The target was the bacterial ribosomal protein S18 acetylase RimI.

Target sequence: MDIRIATSKDIDTLMDIRLEMLRVVNHMEEDEPFSEQLLECSKDYFLNGNQTTCLVFDGDKAVGCASISYIEVMPTYSHPTGKRAHLMNVYTNKNYQRQGIAKQMVNLLIDDAKEKHATEISLDATDEGRPLYEKLGFKASEECMVMSI

Starting minibinder sequence: GKKRIYRYPAKDNNGRPAFVLVEDEDGKLRIKAVYIARPGSDRPREYKAERVYAEDGKLYIPVSRKGRKRTVIIEKFRSEEDFKKILEENRNLV

Modelled complex:
């Protein structure tokens, strides 16, 4: 299986596997549509967003993906570049799980973040994914506060 | 008997999007799982349903996860029969 960084020429594949993931994790019914806003914003983000996405192929078929979003914030004493990264869109097709694919994708994106001088990578772990991320060096944080608007 | 799972859109008591998976096995509607969306995350978080009660035509589902408690509310149903079955068959789950 081949793992590589996606380019704009992969946009159809990126959208297909992104929507596949969203159906799976949201337990969507077979015919349930996605909003036009989600489709348009997702496509624009893959094409124009400050992000890196990798794809895993079995032959010509994409069977996994992972993305990292880059966020610029005010530099601080401890994080002088003001560059942070957020790992998301981590997905492996059910028939390809538990073969170390997620770990390979995440390691590739951690390397990408280091090359881009991000000093922190955040994510929202599931219970299932937490052991992998802890093994890679992620630690839980308690300071984040959120408000829905 | 064949099993079928229905996805019921819902919201928690703070207005966060949620959904409830209800398993239909031979006409018995049992809650299989409850999920609440997480802002900025691809994946909703699973909570364990504790019970179901009704008020004002809605089903209220107290849920918990690692000491954290929420209430998930279903306002729309496929039928009045499904409302009654979900209520009756899931009164106490924990």
């Amino acid at each position: 299986m081949d793992i590589r960084i996606a380019t704009s020429k992969d946009i159809d594949t990126l959208m297909d596997i992104r929507l596949e993931m969203l159906r799976v994790v949201n337990h969507m019914e077979e015919d349930e549509p996605f909003s036009e806003q989600l489709l348009e914003c997702s496509k624009d983000y893959f094409l124009n967003g400050n992000q890196t996405t990798c794809l895993v192929f079995d032959g010509d078929k994409a069977v996994g993906c992972a993305s990292i979003s880059y966020i610029e914030v005010m530099p601080t004493y401890s994080h002088p570049t003001g560059k942070r990264a957020h790992l998301m869109n981590v997905y492996t097709n059910k028939n390809y799980q538990r073969q170390g694919i997620a770990k390979q994708m995440v390691n590739l994106l951690i390397d990408d973040a280091k090359e881009k001088h991000a000093t922190e990578i955040s994510l929202d772990a599931t219970d299932e994914g937490r052991p992998l991320y802890e093994k890679l060096g992620f630690k839980a944080s308690e300071e984040c506060m959120v408000m829905s608007i | 008997g064949k099993k079928r799972i229905y996805r019921y859109p819902a919201k928690d008591n703070n207005g966060r999007p949620a959904f409830v998976l209800v398993e239909d096995e031979d006409g018995k509607l049992r809650i299989k799982a409850v999920y609440i969306a997480r802002p900025g995350s691809d994946r909703p978080r699973e909570y364990k349903a504790e019970r179901v009660y009704a008020e004002d035509g809605k089903l209220y589902i107290p849920v918990s996860r690692k000491g954290r408690k929420r209430t998930v509310i279903i306002e729309k149903f496929r039928s009045e029969e499904d409302f009654k079955k979900i209520l009756e068959e899931n009164r106490n789950l924990v």

All structures and effects on binding described here came from computational prediction, not from laboratory measurement.

The first round made the edits F19Q, L21Y, D42E and K66T in the starting binder, which served as the template until a variant bettered it. Predicted affinity after these edits stood far below that of the template. In the template, strand residue F19 lay against target N26 and H27, L21 also touched H27, and loop residue K66 formed a salt bridge with target D127. From another loop, binder D42 paired with target R18, rested against M21 and M88, and hydrogen-bonded to the backbone of N89. The variant could not be placed reliably on the target. Glutamate preserved the charge at position 42 but may have been too long for that site, although any of the other edits could have caused the loss.

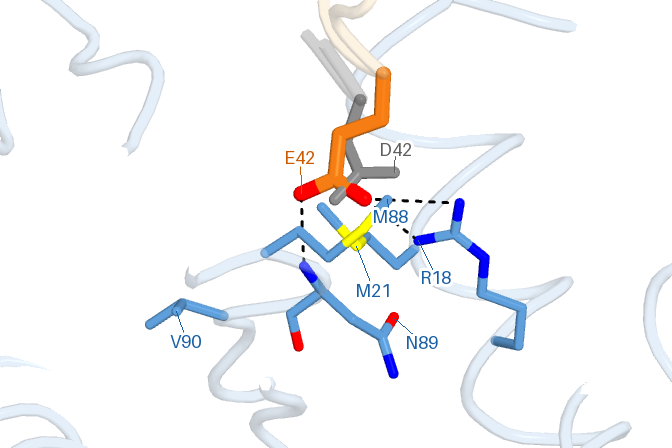
Close-up of D42E near target R18, M21, M88 and N89, with the old side chain in gray, the new one in orange and target residues in blue. The close-ups each come from a single predicted structure, whose polar contacts are dashed; the text goes by what most predictions agree on, which may be fewer bonds.

The second round tried Y35I in the binder's third strand. Against the target, this variant was predicted to perform worse than the template. Tyrosine had both leaned on target H27 and hydrogen-bonded to it. Isoleucine kept the packing but had no polar group for the bond, which suggested that nonpolar contact alone did not satisfy this histidine.

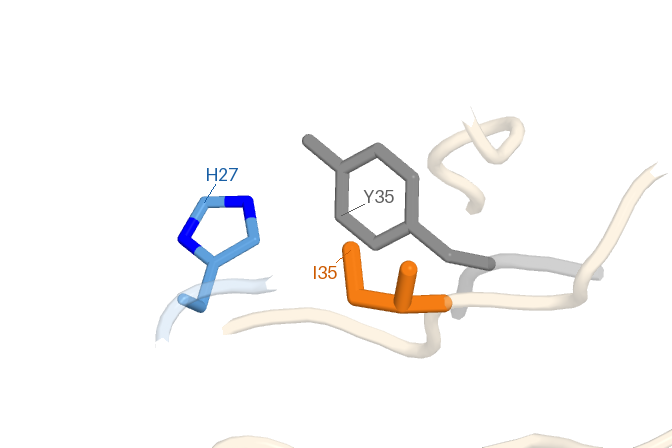
Close-up of Y35I beside target H27.

In the third round the binder carried F19Y, L21M, D42R and R43M, and it underperformed the template by a wide margin in predicted binding. No dependable model of the complex emerged. Besides altering the residues that met target N26 and H27, the edits removed binder R43, which had touched target M21, V25 and T126 and hydrogen-bonded to the backbone of V90. They also put a positive charge where binder D42 had faced target R18. Repulsion between the arginines was a plausible cost, but it could not be separated from the other changes.

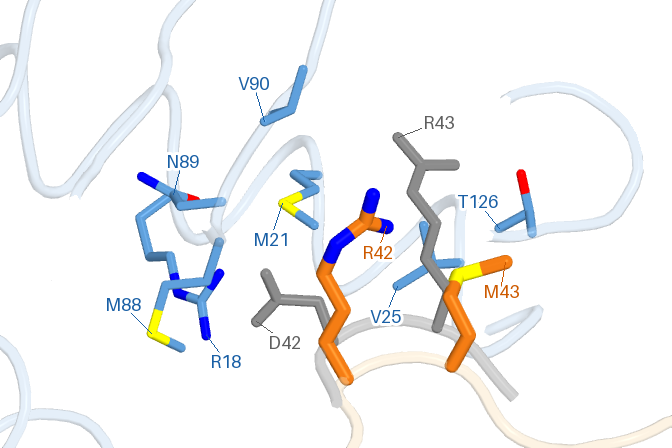
Close-up of D42R and R43M among target R18, M21, V25, N89, V90 and T126.

The fourth round introduced R7A in the first strand. The computed outcome for engagement of the target was a loss. Arginine had formed a salt bridge with target E32 and a hydrogen bond to the backbone of target N26. Alanine, short and uncharged, made no lasting contact, so the missing polar links were the likely cause.

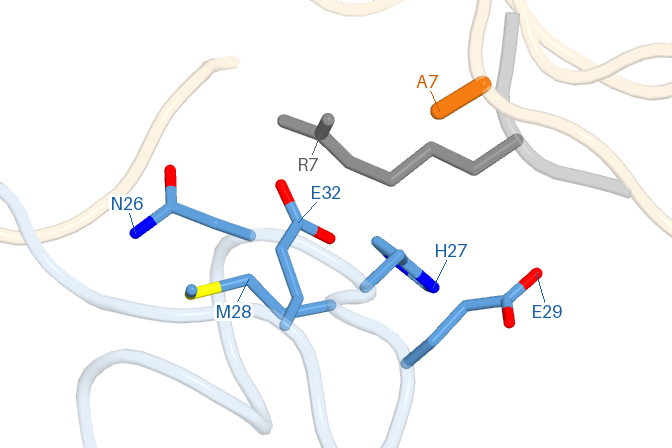
Close-up of R7A with target N26 through E29 and E32.

The fifth round placed R7K at the same site. This form of the binder was predicted to grip the target about as tightly as the template, which kept its arginine. Lysine reproduced both the bridge to target E32 and the bond to the N26 backbone. Taken with the alanine result, this implied that the position needed a long, positively charged side chain, and that either basic residue could supply it.

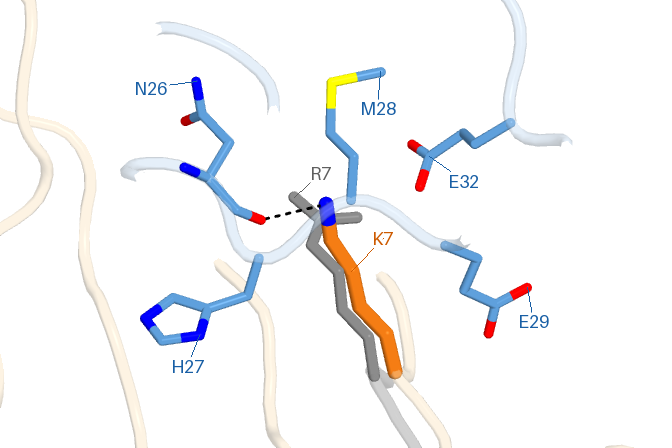
Close-up of R7K with target N26 through E29 and E32.

The sixth round combined Y6F, Y35R, S41Y and R65G. Modelled affinity fell far below that of the template, and the variant's position on the target was uncertain. Binder Y6 had only grazed target E29, but Y35 had bonded to target H27, S41 had sat against target D124, and R65 had paired with target D127. Glycine could not keep that last salt bridge, and a tyrosine in place of the small serine might have crowded the loop against the target. Neither explanation was tested alone.

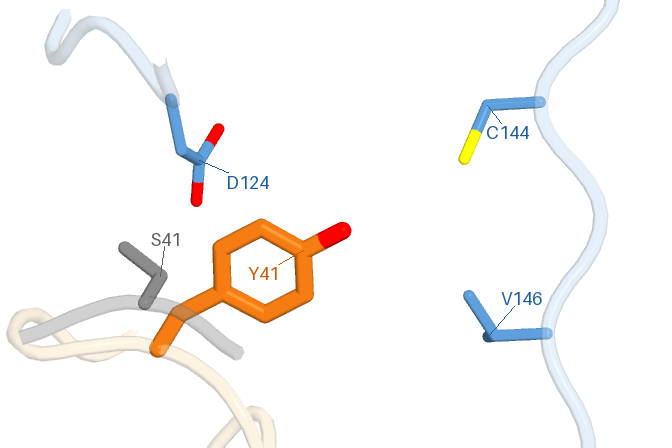
Close-up of S41Y near target D124, C144 and V146.

The seventh round brought together R7M, F19N, D42L and R65N. In the prediction, this variant performed far worse against the target than the template did. The edits neutralized the binder's partners for target E32, R18 and D127, and removed the aromatic ring beside target N26 and H27. Leucine resembles aspartate in shape but cannot balance an arginine's charge. Lost charge pairing was therefore a reasonable suspicion, though there was no trustworthy bound structure to confirm it.

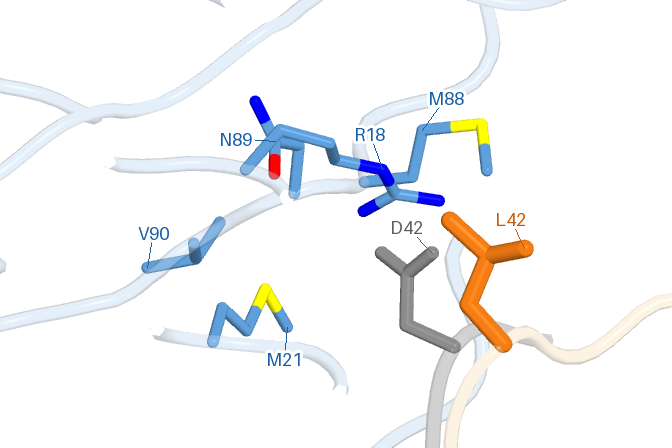
Close-up of D42L, with the variant laid onto the earlier design's pose, near target R18, M21, M88 and N89.

In the eighth round the binder carried S64V, which roughly matched the template in predicted binding and was not kept. Although this sixth-strand position adjoined binder R65, neither serine nor valine held a contact with the target. Exchanging a hydroxyl for a nonpolar branch apparently mattered little there.

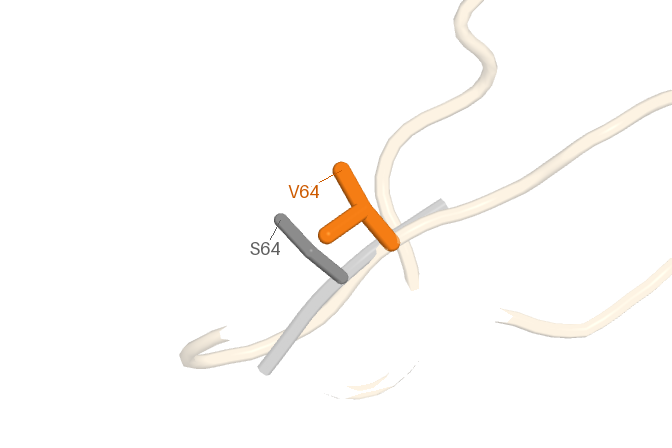
Close-up of S64V, with no target residue near enough to be drawn.

The ninth round made the loop edit P44M. Its predicted effect on engagement of the target was a loss. Proline had nestled against target V25, a helix residue, whereas methionine only brushed V25 and N26. The neighboring binder residue R43 also lost its contact with target M21. Because proline restricts the backbone, it may have held the loop in a shape that the larger but more flexible methionine could not maintain.

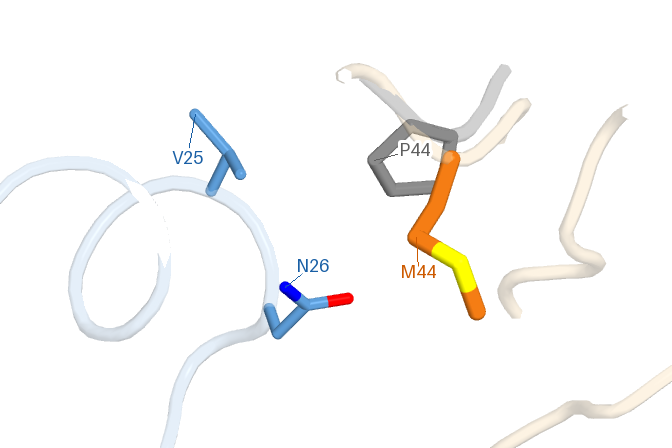
Close-up of P44M beside target V25 and N26.

The tenth round tried F19W in the second strand. The tryptophan form was expected to hold the target about as tightly as the template, and it was not carried forward. Phenylalanine had simply rested on target N26 and H27. Tryptophan still lay against N26 and made hydrogen bonds to its backbone and to H27, but binder Y35 lost its own bond to that histidine. The gains and losses seemed to cancel, a reminder that a new contact can displace an existing one.

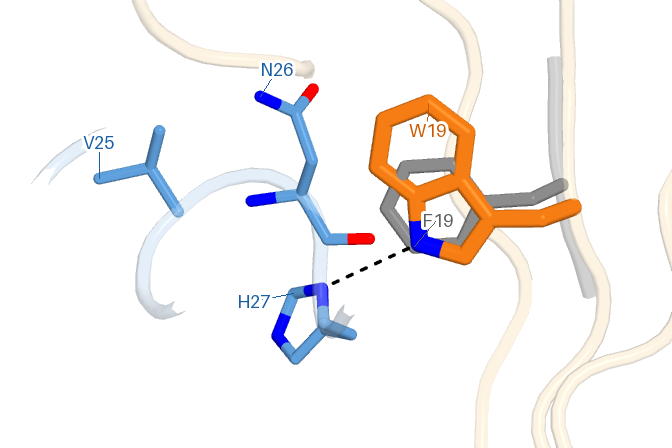
Close-up of F19W with target V25, N26 and H27.

The eleventh round combined L21N, Y35S, R65K and K66N. Computed affinity after these edits stood below that of the template. Binder N21 traded packing on target H27 for a hydrogen bond to its backbone, and S35 made no persistent contact. Binder K65 preserved the salt bridge to target D127, while N66 scarcely reached that residue.

Elsewhere, binder R7 gained contacts with target M28 and E29, but F19 came away from target N26 and H27, and P44 from target V25. The lost packing around the histidine probably outweighed the additions, consistent with the importance of Y35 seen earlier, although the weakened link to target D127 might also have contributed.

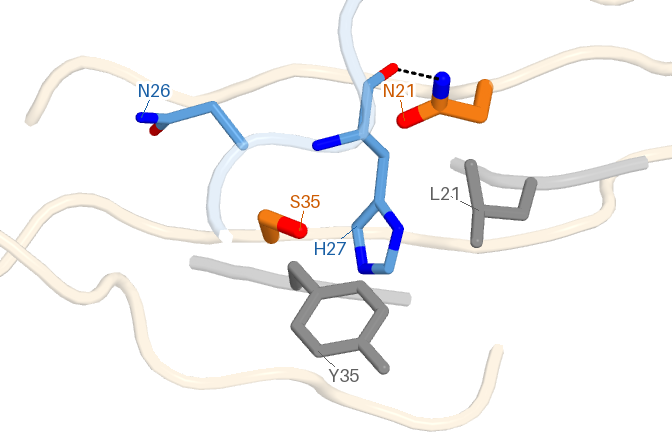
Close-up of L21N and Y35S beside target N26 and H27.

In the twelfth round the binder carried Y6R in its first strand, and it outperformed the template in predicted binding. The residue's own contacts did not explain this, since arginine, like tyrosine, only skimmed target E29. The differences appeared at other binder positions: the backbone of R7 gained a hydrogen bond to target E29, and R78 formed a salt bridge with it. The added positive charge may have helped settle the glutamate within their reach. The Y6R variant became the template.

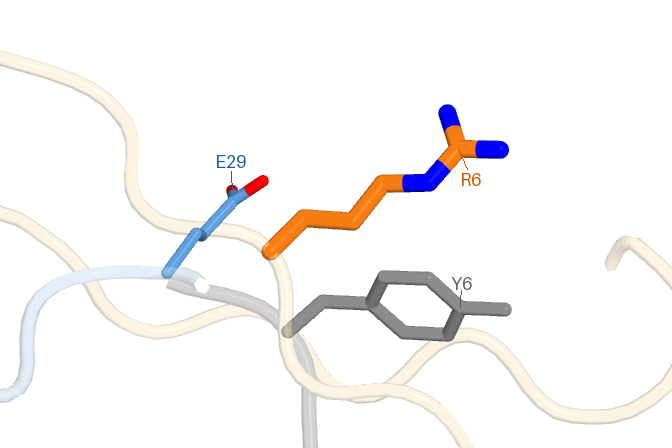
Close-up of Y6R near target E29.

The thirteenth round added the loop edit G40F. The modelled outcome for engagement of the target was an improvement. Glycine had hydrogen-bonded through its backbone to target H86, a strand residue. Phenylalanine retained that bond and laid its ring against the histidine, while binder R38 gained a salt bridge with target D124. The ring presumably covered surface that glycine had left unused, without disturbing the backbone interaction. G40F joined Y6R in the template.

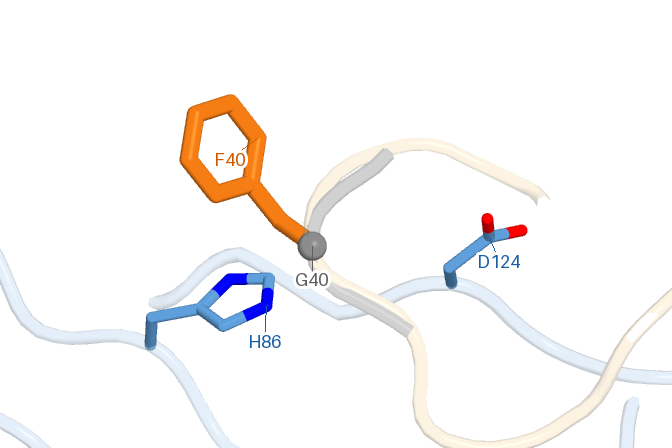
Close-up of G40F with target H86 and D124.

The fourteenth round made R16Q in the second strand. This form was computed to grip the target about as tightly as the template, which stayed unchanged. Arginine had made only glancing contact with target V146 and S148, whereas glutamine hydrogen-bonded to S148. Polar groups give up bonds to water when they pair, which might explain why the new bond brought no clear gain.

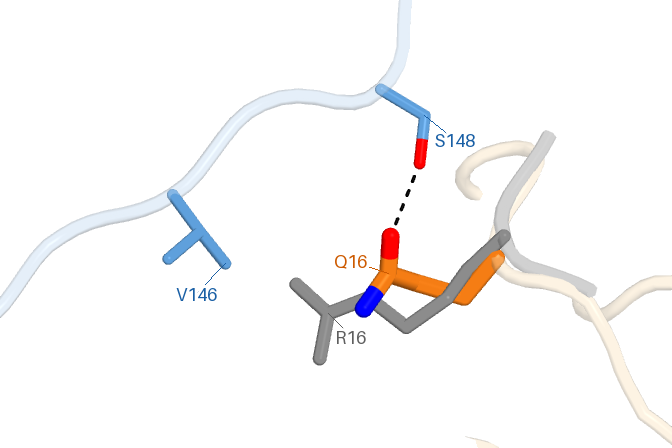
Close-up of R16Q near target V146 and S148.

The fifteenth round combined A10V, R16Q, R43H and Y47W. Predicted affinity after these edits stood above that of the template, and all were kept. Binder strand positions 10 and 47 had no sustained target contact before or after, and Q16 again bonded to target S148. Binder H43 stayed against target V25 and T126 but lacked arginine's hydrogen bond to the backbone of target V90.

The surrounding polar contacts also shifted. Binder S41 gained a hydrogen bond to target D124, and binder R45 formed a salt bridge with the same aspartate and replaced R38 in bonding to the backbone of target A125. This denser network was a plausible source of the gain, but no single edit could be credited. Only R16Q had been tried alone, and it had been neutral.

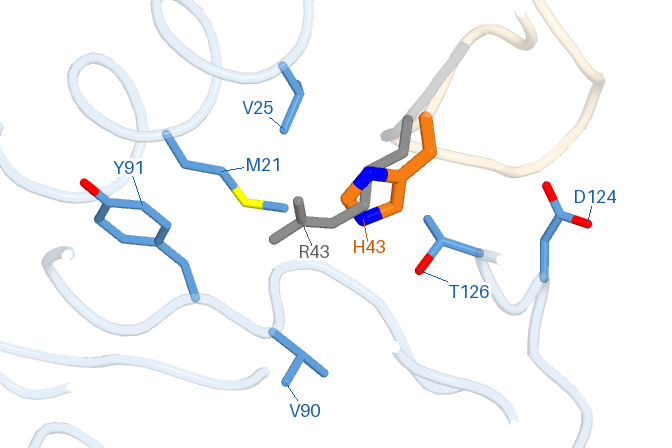
Close-up of R43H among target M21, V25, V90, Y91, D124 and T126.

The variant from the fifteenth round was the best design overall. It carried Y6R, A10V, R16Q, G40F, R43H and Y47W, had a confidently modelled interface, and was predicted to bind far better than the starting binder.

Final sequence: GKKRIRRYPVKDNNGQPAFVLVEDEDGKLRIKAVYIARPFSDHPREWKAERVYAEDGKLYIPVSRKGRKRTVIIEKFRSEEDFKKILEENRNLV

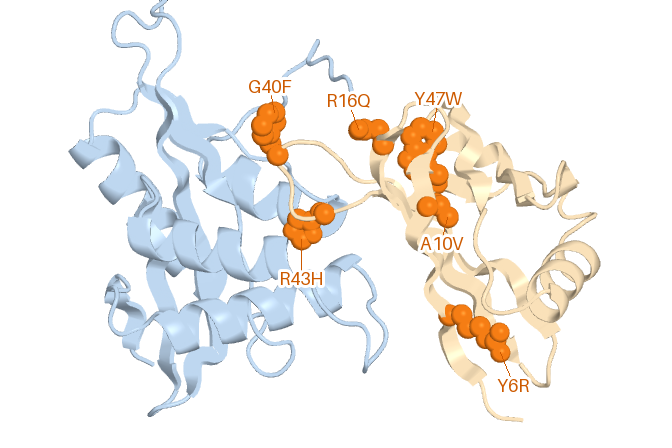
The whole final complex, with the target in pale blue, the binder in pale orange and the side chains that differ from the start as orange spheres.

The predictions favored a binder that met target N26 through E32 with both charge and packing. Binder position 7 called for arginine or lysine to reach target E32, and arginine was preferred to tyrosine at position 6, near target E29. Around target H27, they favored an aromatic residue at binder position 19 and a hydrogen-bonding tyrosine at 35, with L21 retained alongside. Alanine at 7 and isoleucine at 35 were each disfavored.

In the binder loop from 38 to 44, the predictions favored phenylalanine at 40 against target H86 and proline over methionine at 44. The best design also kept an aspartate at 42 opposite target R18, accepted histidine at 43 against target V25 and T126, and surrounded target D124 with binder R38, S41 and R45. Every variant that replaced D42, put a bulky residue at 41 or removed a positive charge at 65 or 66 had weaker predicted binding, so these were changes to avoid, with the caveat that each came only alongside other edits. Overall, the predictions rewarded positive charge near the target's acidic residues and aromatic rings against its histidines.